Biochemist: A tryptophan near the start of a helix marks this site on Microbacterium coenzyme PQQ synthesis protein D (PqqD). The binder is an antibody Fv, with heavy (HC) and light (LC) chains each numbered sequentially.

Target: MSGYRISPHTAWIEASEHDGPDHVVWAAHLGSGAQFEFTDTGWLIWMLLSDGIGDARALATELARIHAELGAEASRSPFDESTVSAFLADLLADGLVVIDV

Starting Fv: VH: QVQLVESGGGVVRPGRSLRLSCAASGFTLSLMPMNWVRQAPGKGLEWVAYINWEGDEKYYRDSVKGRFTISRDDSKNTLYLQMNSLRTEDTAVYYCARLKNPFKVTYPGGPDNGVWGLGTTVTVSS VL: DIVMTQSPLSLSVTPGEPASISCRSSQSLQLLFDRSALDWYLQKPGHSPQLLIYLASNRASGVPDRFSGSGSGTEYTLKISRVEAEDVGVYYCMQNYELPITFGQGTKLEIK

This is the structural model for those sequences.
């Protein structure tokens, strides 16, 4: 499966750059006007997407690495490819990302 | 309105097969991971199976592995559970479910709590 | 598999009084950012389960503020500050930390 990238129809900012909380993205779909907030793990996935990591397996690997650095066992990471794929599919359904060819 | 409606339940003897269907409306099933969860009469909830949105990763509770197959048909916006070699302990109400994404909030606080179907009853008895 | 253990399994409450339900997991459900992969559901008589609380402490959309969740690691609590007649049903905790997804045994709440 191809990776994902943020849609050109999505406007977004990091909330902390605009007097908002840390680890939060504020996003809007420019066509529909729908508004979204991604927090914590969702913020992290979005930031990795914005940095060009759009493959679910690559995202899951990076999340598992980060989870392990915080003292968790890497072999028991809850951030597997299935979980990341579910989050990305939810973003696709809302029109916030597109499949990157 | 987003909705899930199960069908295909019924009364069968042990050893027989049934196929459950779960029709989605108000959203595109092809973009969603999906679950089956069951509840035996007077008992608690029990997860049965999971399928990812691409349909290439499937997981089952141990007691149904090898007997049940989860699948999806994106052209019909429908989820299936093929249940072979049914046993009396498989008697339950079966729900299909899309679970909430806990890391996304749609403003102004839209209905993204996930979706559970109405359930379909499977009775396996002699 | 992660075992989820609820207590009590049955609860009879006078309307307007508080209620508290505990849930223990056989291993930590901790995620990043001090979140836990622990949800609470209510199944009203004759209905499908409905989400009350996600990530241990976040109220789902449309859930009254008399419901609150707390806890971390392996111990979680659902509280109802003032029980109402519409709150009757069976409450389940659910972990979504790993597959297989597992539920507690359920706590039946009744009105005295």
């Amino acid at each position: 499966m191809s990776g994902y990238r943020i849609s050109p129809h999505t406007a977004w900012i990091e909330a902390s750059e605009h007097d908002g909380p840390d680890h939060v993205v504020w996003a809007a779909h420019l066509g529909s006007g729908a508004q979204f907030e991604f927090t914590d793990t969702g913020w992290l996935i979005w930031m990795l997407l914005s940095d060009g990591i759009g493959d679910a397996r690559a995202l899951a690997t990076e999340l598992a690495r980060i989870h392990a650095e915080l003292g968790a066992e890497a072999s028991r990471s809850p951030f597997d490819e299935s979980t990341v794929s579910a989050f990305l599919a939810d973003l696709l359904a809302d029109g916030l990302v597109v499949i990157d060819v | 309105q987003v909705q899930l409606v199960e069908s295909g339940g019924g009364v069968v003897r042990p050893g027989r097969s049934l196929r459950l269907s779960c029709a989605a409306s108000g959203f595109t099933l092809s973009l969603m991971p999906m679950n089956w969860v069951r509840q035996a009469p007077g008992k608690g909830l029990e997860w049965v199976a999971y399928i990812n949105w691409e349909g290439d990763e499937k997981y089952y509770r141990d007691s149904v592995k090898g007997r049940f197959t989860i699948s999806r048909d994106d052209s019909k916006n429908t989820l299936y559970l093929q249940m072979n070699s049914l046993r009396t302990e498989d008697t339950a109400v079966y729900y299909c479910a899309r679970l909430k994404n806990p890391f996304k909030v749609t403003y102004p606080g839209g209905p993204d709590n996930g979706v559970w179907g109405l359930g379909t009853t499977v009775t396996v008895s002699s | 598999d992660i075992v989820m253990t609820q207590s009590p399994l049955s609860l009879s409450v006078t309307p307007g009084e508080p209620a508290s339900i505990s849930c223990r997991s056989s291993q930590s459900l901790q995620l990043l950012f001090d979140r836990s992969a622990l949800d609470w559901y209510l199944q009203k008589p004759g209905h499908s389960p409905q989400l009350l609380i996600y990530l241990a402490s976040n109220r789902a959309s449309g859930v009254p503020d008399r419901f609150s969740g707390s806890g971390s690691g392996t111990e979680y609590t659902l509280k109802i500050s003032r029980v109402e007649a519409e709150d009757v049903g069976v409450y389940y905790c659910m972990q979504n930390y790993e597959l297989p997804i597992t539920f507690g045994q359920g706590t039946k709440l009744e009105i005295k």

Structural biologist: Every structure and binding change here is predicted by computation, not measured at the bench. Each variant is built on, and compared with, the best design so far, the reference.

Biochemist: Is HC Y50F likely to strengthen binding?

Structural biologist: No, it is predicted to weaken it. Y50 rests against target S82, and with phenylalanine the complex has no reliable pose, which suggests the hydroxyl matters.

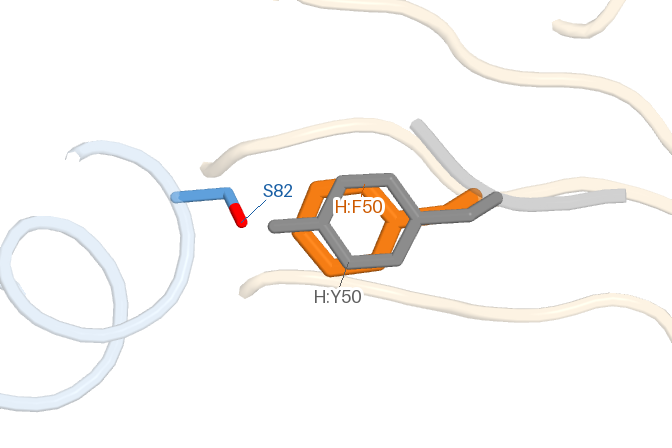
HC Y50F beside target S82, with the old side chain gray, the new orange and the target blue. Only one of the repeated predictions is pictured each time, with dashes for its possible hydrogen bonds; a bond that most other predictions lack is treated as absent in the text.

Biochemist: How does HC Y50N with LC Y97F stack up?

Structural biologist: Behind the reference, as modelled, and its placement is uncertain. Asparagine removes the ring against target S82. Y97 touches target P78 and hydrogen-bonds to the R76 backbone, possibly through the hydroxyl that phenylalanine lacks. Either mutation could be responsible.

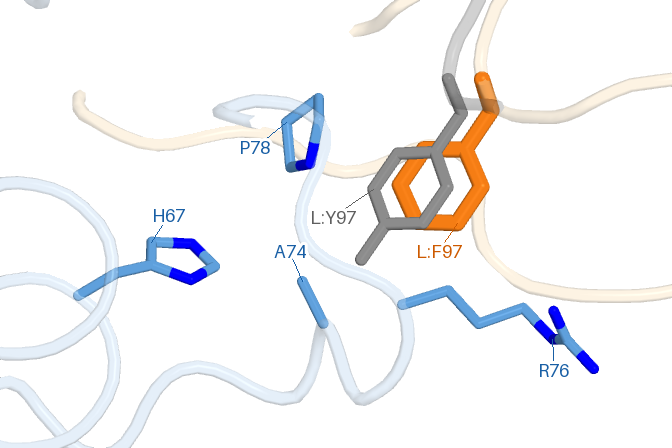
LC Y97F with target H67, A74, R76 and P78.

Biochemist: Would LC F33Q disrupt binding?

Structural biologist: Yes, predicted binding suffers. F33 lies against target H23, D40, T41 and W43. Glutamine yields no dependable pose, perhaps because a flexible polar chain covers that patch poorly.

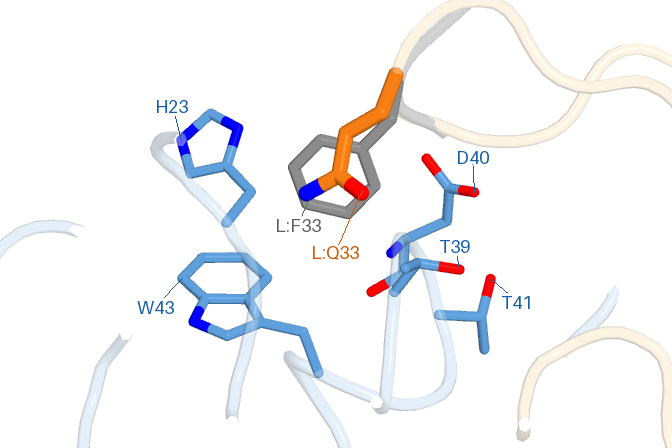
LC F33Q with target H23, D40, T41 and W43.

Biochemist: How do you rate HC V105W?

Structural biologist: Harmful, by prediction. V105 pairs backbone to backbone with target strand residue E37. Tryptophan's bulk may crowd that pairing, though its pose is too uncertain to tell.

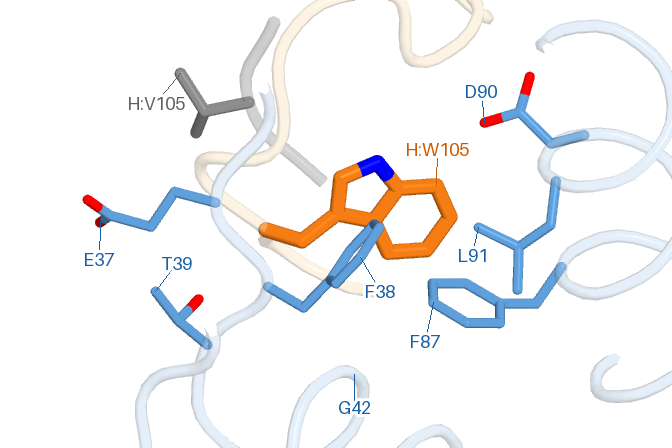
HC V105W overlaid on the earlier pose, near target E37, F38 and F87.

Biochemist: With HC E57N and LC F33H, is the complex more or less stable?

Structural biologist: Less stable in the model, with no settled arrangement. Asparagine removes a negative charge near target E81, while histidine offers target W43 a more polar ring. Losing F33 may again be costly, but the effects aren't separated.

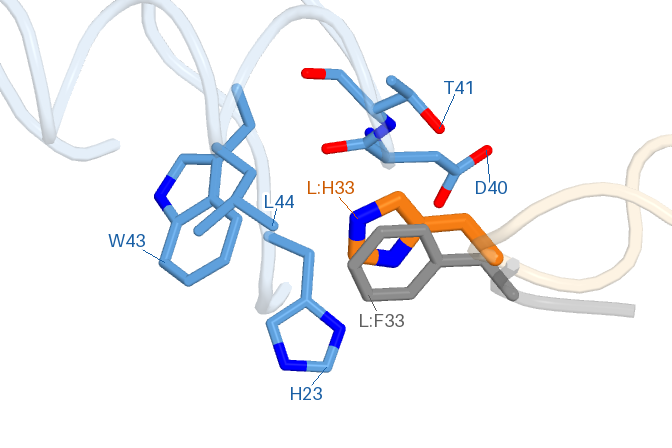
LC F33H overlaid on the earlier pose, near target H23, D40 and W43.

Biochemist: Is HC N101P with LC L32Y likely to help?

Structural biologist: No, weaker binding is expected. N101 touches target F87 and hydrogen-bonds to D90, a bond proline cannot donate. Tyrosine adds bulk where L32 meets target H67 and F79. Without a trustworthy pose, both explanations remain tentative.

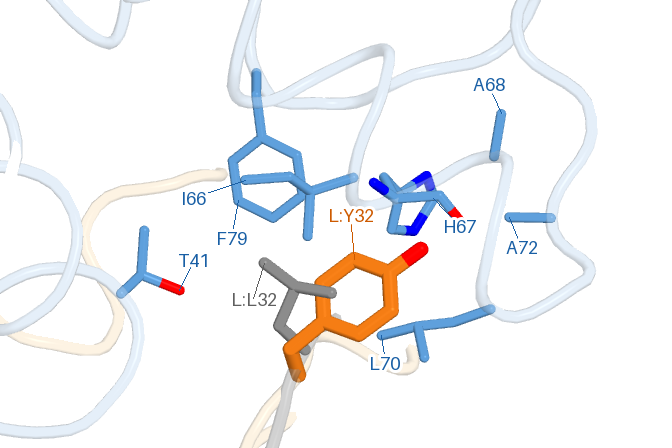
LC L32Y overlaid on the earlier pose, near target H67 and F79.

Biochemist: How does HC W53N with HC K104N compare?

Structural biologist: Far ahead in predicted binding, so both carry forward. Position 53 trades target M1, Y4 and A89 for a hydrogen bond to S82. Position 104 gives up target F36 and F38 and salt bridges to D90 and D94, keeping no steady partner.

The pose also shifts: HC L31 moves from target A93 to A89, HC M32 replaces HC P33 at target A86, and P33 replaces HC Y50 at target S82. Shorter side chains may let the antibody seat better, but neither mutation can take sole credit.

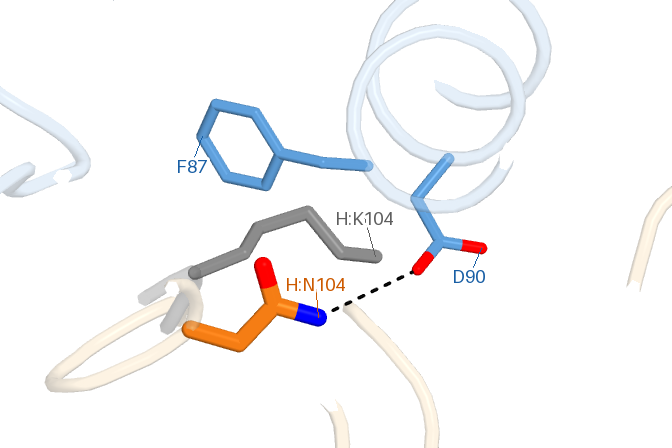
HC K104N near target F87 and D90, with the old binder overlaid on the new pose.

Biochemist: Would LC Y97L disrupt binding?

Structural biologist: No, modelled binding looks undisturbed, and the reference stays. Y97 now lies against target H67, A74 and P78. Leucine keeps the latter two, which apparently suffices.

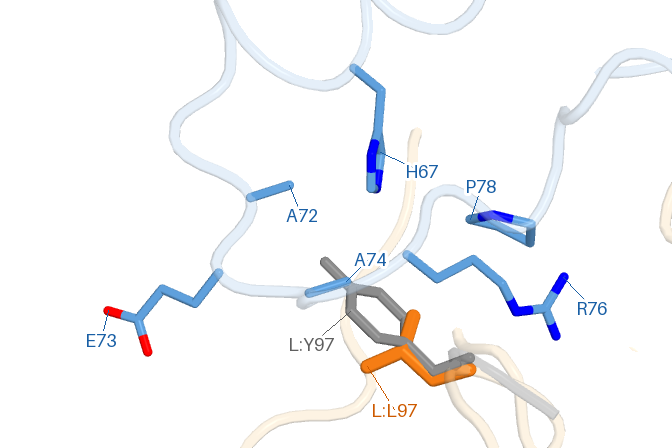
LC Y97L with target H67, A74 and P78.

Biochemist: What is your rating of HC N101T?

Structural biologist: Beneficial, by prediction, and it joins the reference. Asparagine only grazes target T83 and F87, whereas threonine settles against T83, perhaps helped by its methyl group. LC R35 also gains contact with target D40.

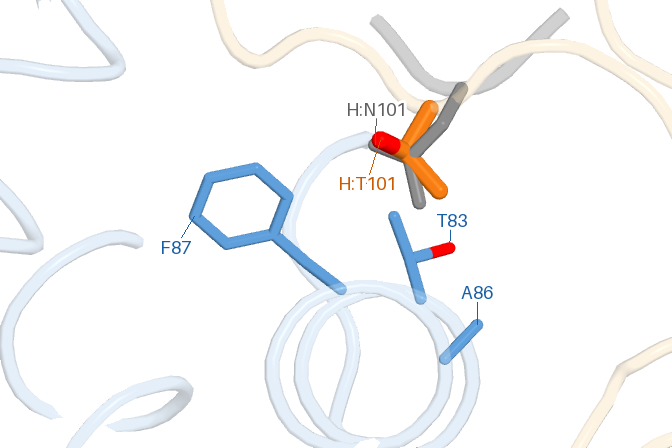
HC N101T with target T83, A86 and F87.

Biochemist: Would HC M32Y with LC R35S make the complex more or less stable?

Structural biologist: About equally stable, as computed, so neither is kept here. Tyrosine retains target A86 and adds a hydrogen bond to D90, while serine loses the salt bridge to target D40. Gain and loss may cancel.

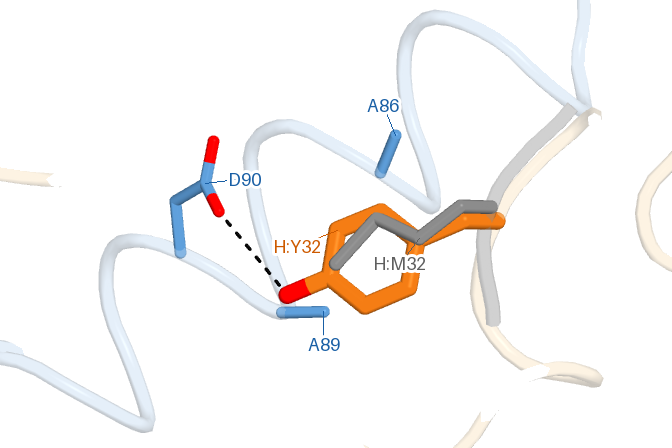
HC M32Y with target A86, A89 and D90.

Biochemist: Is LC Y97E likely to strengthen binding?

Structural biologist: No, the prediction is neutral, and tyrosine stays. Glutamate leaves target H67 and P78 and only brushes A74. LC L31 loses target F79, while HC L31 gains a backbone bond to target A86. Position 97 seems tolerant in this pose.

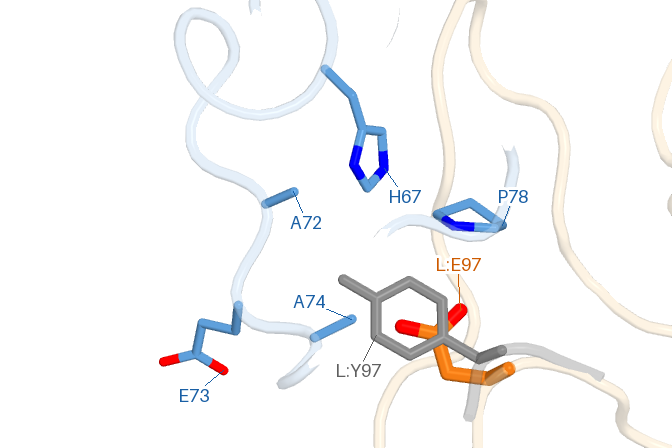
LC Y97E with target H67, A74 and P78.

Biochemist: Where does HC R98Q stand against the reference?

Structural biologist: Far behind on predicted binding. Neutral glutamine loses the salt bridge to target D90. HC M32 also leaves target A86, and HC N53 loses its hydrogen bonds to target S82, so the bridge may steady neighbouring loops.

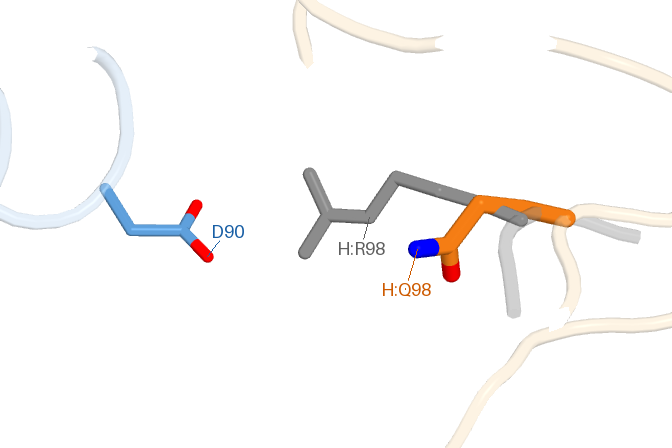
HC R98Q with target D90.

Biochemist: Would HC Y107R disrupt binding?

Structural biologist: No, it enhances modelled binding and carries forward. Arginine still lies against target F36 and adds a salt bridge to D94, so its long, charged chain plausibly serves both. HC L31 gains a backbone bond to target A86, while HC F103 loses target T83.

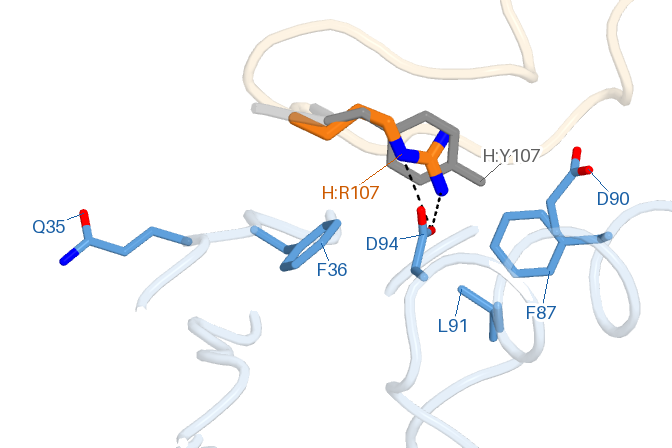
HC Y107R with target F36 and D94.

Biochemist: How would you rate HC Y59E?

Structural biologist: Neutral, by prediction, and it isn't kept. Tyrosine hardly reaches target R76, and glutamate finds no lasting partner despite its complementary charge. HC V105 picks up target F87 without evident benefit.

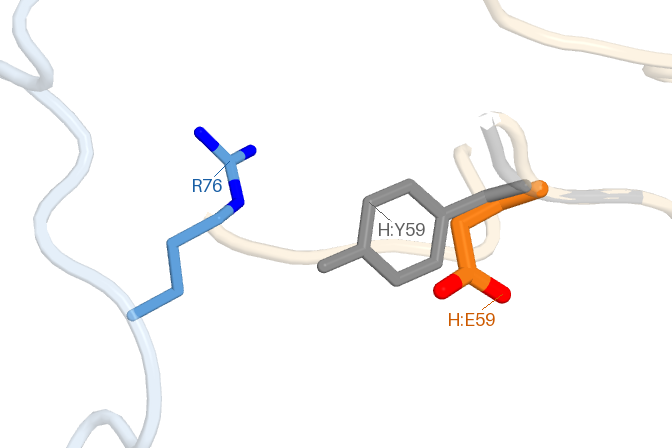
HC Y59E with target R76.

Biochemist: If HC F103L goes in, is the complex more or less stable?

Structural biologist: Much less stable in the model. F103 occupies a largely hydrophobic pocket of target T41, I45, L63, F79, V84 and F87. Leucine gains T83 but misses L63 and V84, probably underfilling it. HC L31's backbone bonds to target S85 and A86 also go, as does HC R98's salt bridge.

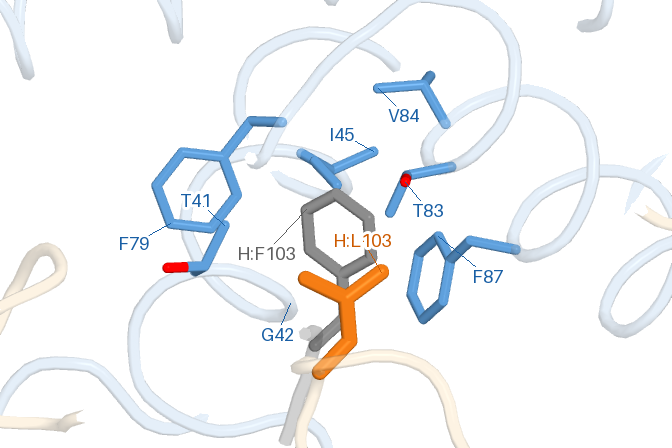
HC F103L with target I45, F79, V84 and F87.

Biochemist: Is HC Y50R with HC P108A likely to tighten binding?

Structural biologist: No, binding is predicted to be far weaker. Position 50 swaps a hydrogen bond to target R76 for one to T83 and a salt bridge to D80. Position 108 skims target Q35 either way, and HC R107 gains packing against target D94. Yet HC L31's backbone bonds and HC R98's bridge vanish again, which may outweigh those gains. Neither mutation is tested alone.

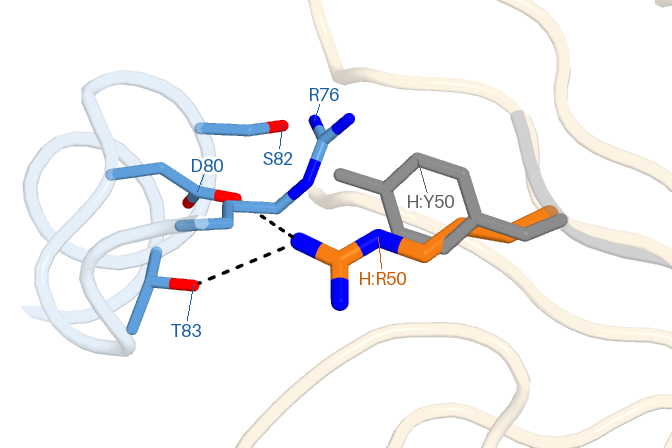
HC Y50R with target R76, D80, S82 and T83.

Biochemist: How does HC L31F stack up?

Structural biologist: Roughly level, as computed, so leucine stays. Both residues touch target A89 and bond to S85 and A86 through their own backbone, which probably makes the extra ring unnecessary.

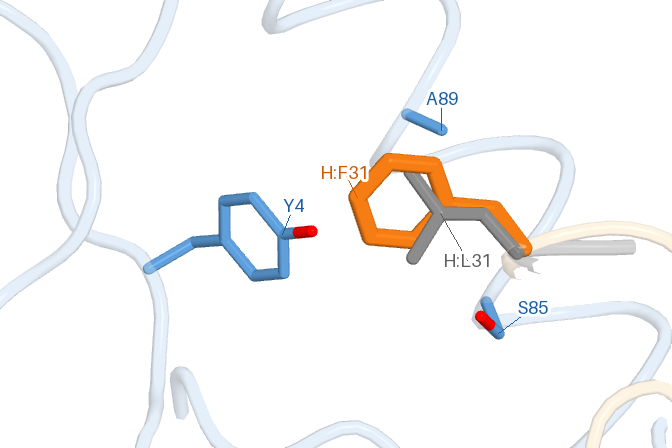
HC L31F with target Y4, S85 and A89.

Biochemist: Would HC T101N with LC R35S disrupt binding?

Structural biologist: No, predicted binding improves, and both are kept. Serine replaces the salt bridge to target D40 with side-chain and backbone hydrogen bonds. The restored asparagine loosens contact with target T83 and just brushes F87 and D90. HC F103 regains target T83 and HC V105 gains target F87, while HC N53 rearranges its bonds to target S82 and HC L31 loses its backbone bonds.

Earlier, threonine beats asparagine, and R35S with M32Y is neutral. The benefit therefore seems to depend on context, which the contacts don't fully explain.

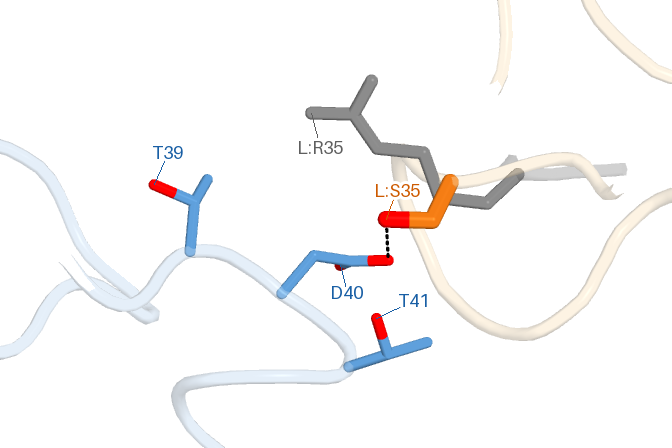
LC R35S with target T39, D40 and T41.

Biochemist: Which design is best overall?

Structural biologist: That variant, which differs from the start by HC W53N, K104N and Y107R and LC R35S. It is predicted to bind far better, with a confidently modelled interface.

Its sequence: VH: QVQLVESGGGVVRPGRSLRLSCAASGFTLSLMPMNWVRQAPGKGLEWVAYINNEGDEKYYRDSVKGRFTISRDDSKNTLYLQMNSLRTEDTAVYYCARLKNPFNVTRPGGPDNGVWGLGTTVTVSS VL: DIVMTQSPLSLSVTPGEPASISCRSSQSLQLLFDSSALDWYLQKPGHSPQLLIYLASNRASGVPDRFSGSGSGTEYTLKISRVEAEDVGVYYCMQNYELPITFGQGTKLEIK

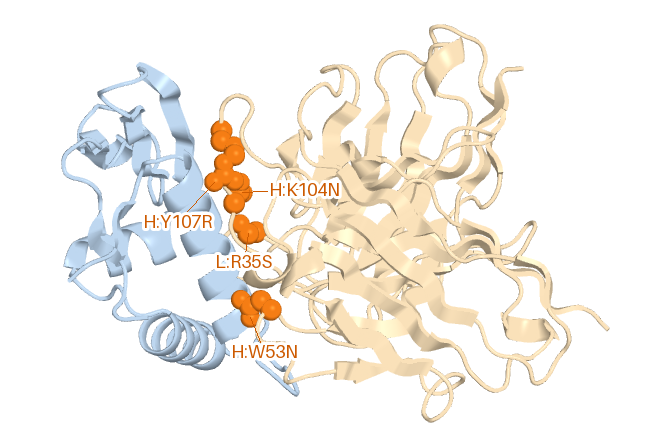
The final complex, with the target pale blue, the binder pale orange and changed side chains as orange spheres.

Biochemist: What does this target want from a binder?

Structural biologist: The predictions favor an interface built around the third HC binding loop. HC F103 fills the hydrophobic pocket with an aromatic ring, the HC N104 and T106 backbones pair with target T39 and E37, and a long, positive HC R107 spans target F36 and D94. Small polar side chains suit HC 53, facing target S82, and can serve at LC 35, facing target D40. Hydrophobic LC L31 and L32 cover target F79 and W43, respectively.

They argue against shrinking HC F103, combining HC Y50R with P108A, or neutralizing HC R98, although its bridge to target D90 isn't among the final design's clear contacts. In the starting pose, they also disfavor polar replacements for LC F33 and tryptophan at HC 105. In the shifted pose, HC 31, HC 59 and LC 97 accept the mutations tried, with no predicted gain.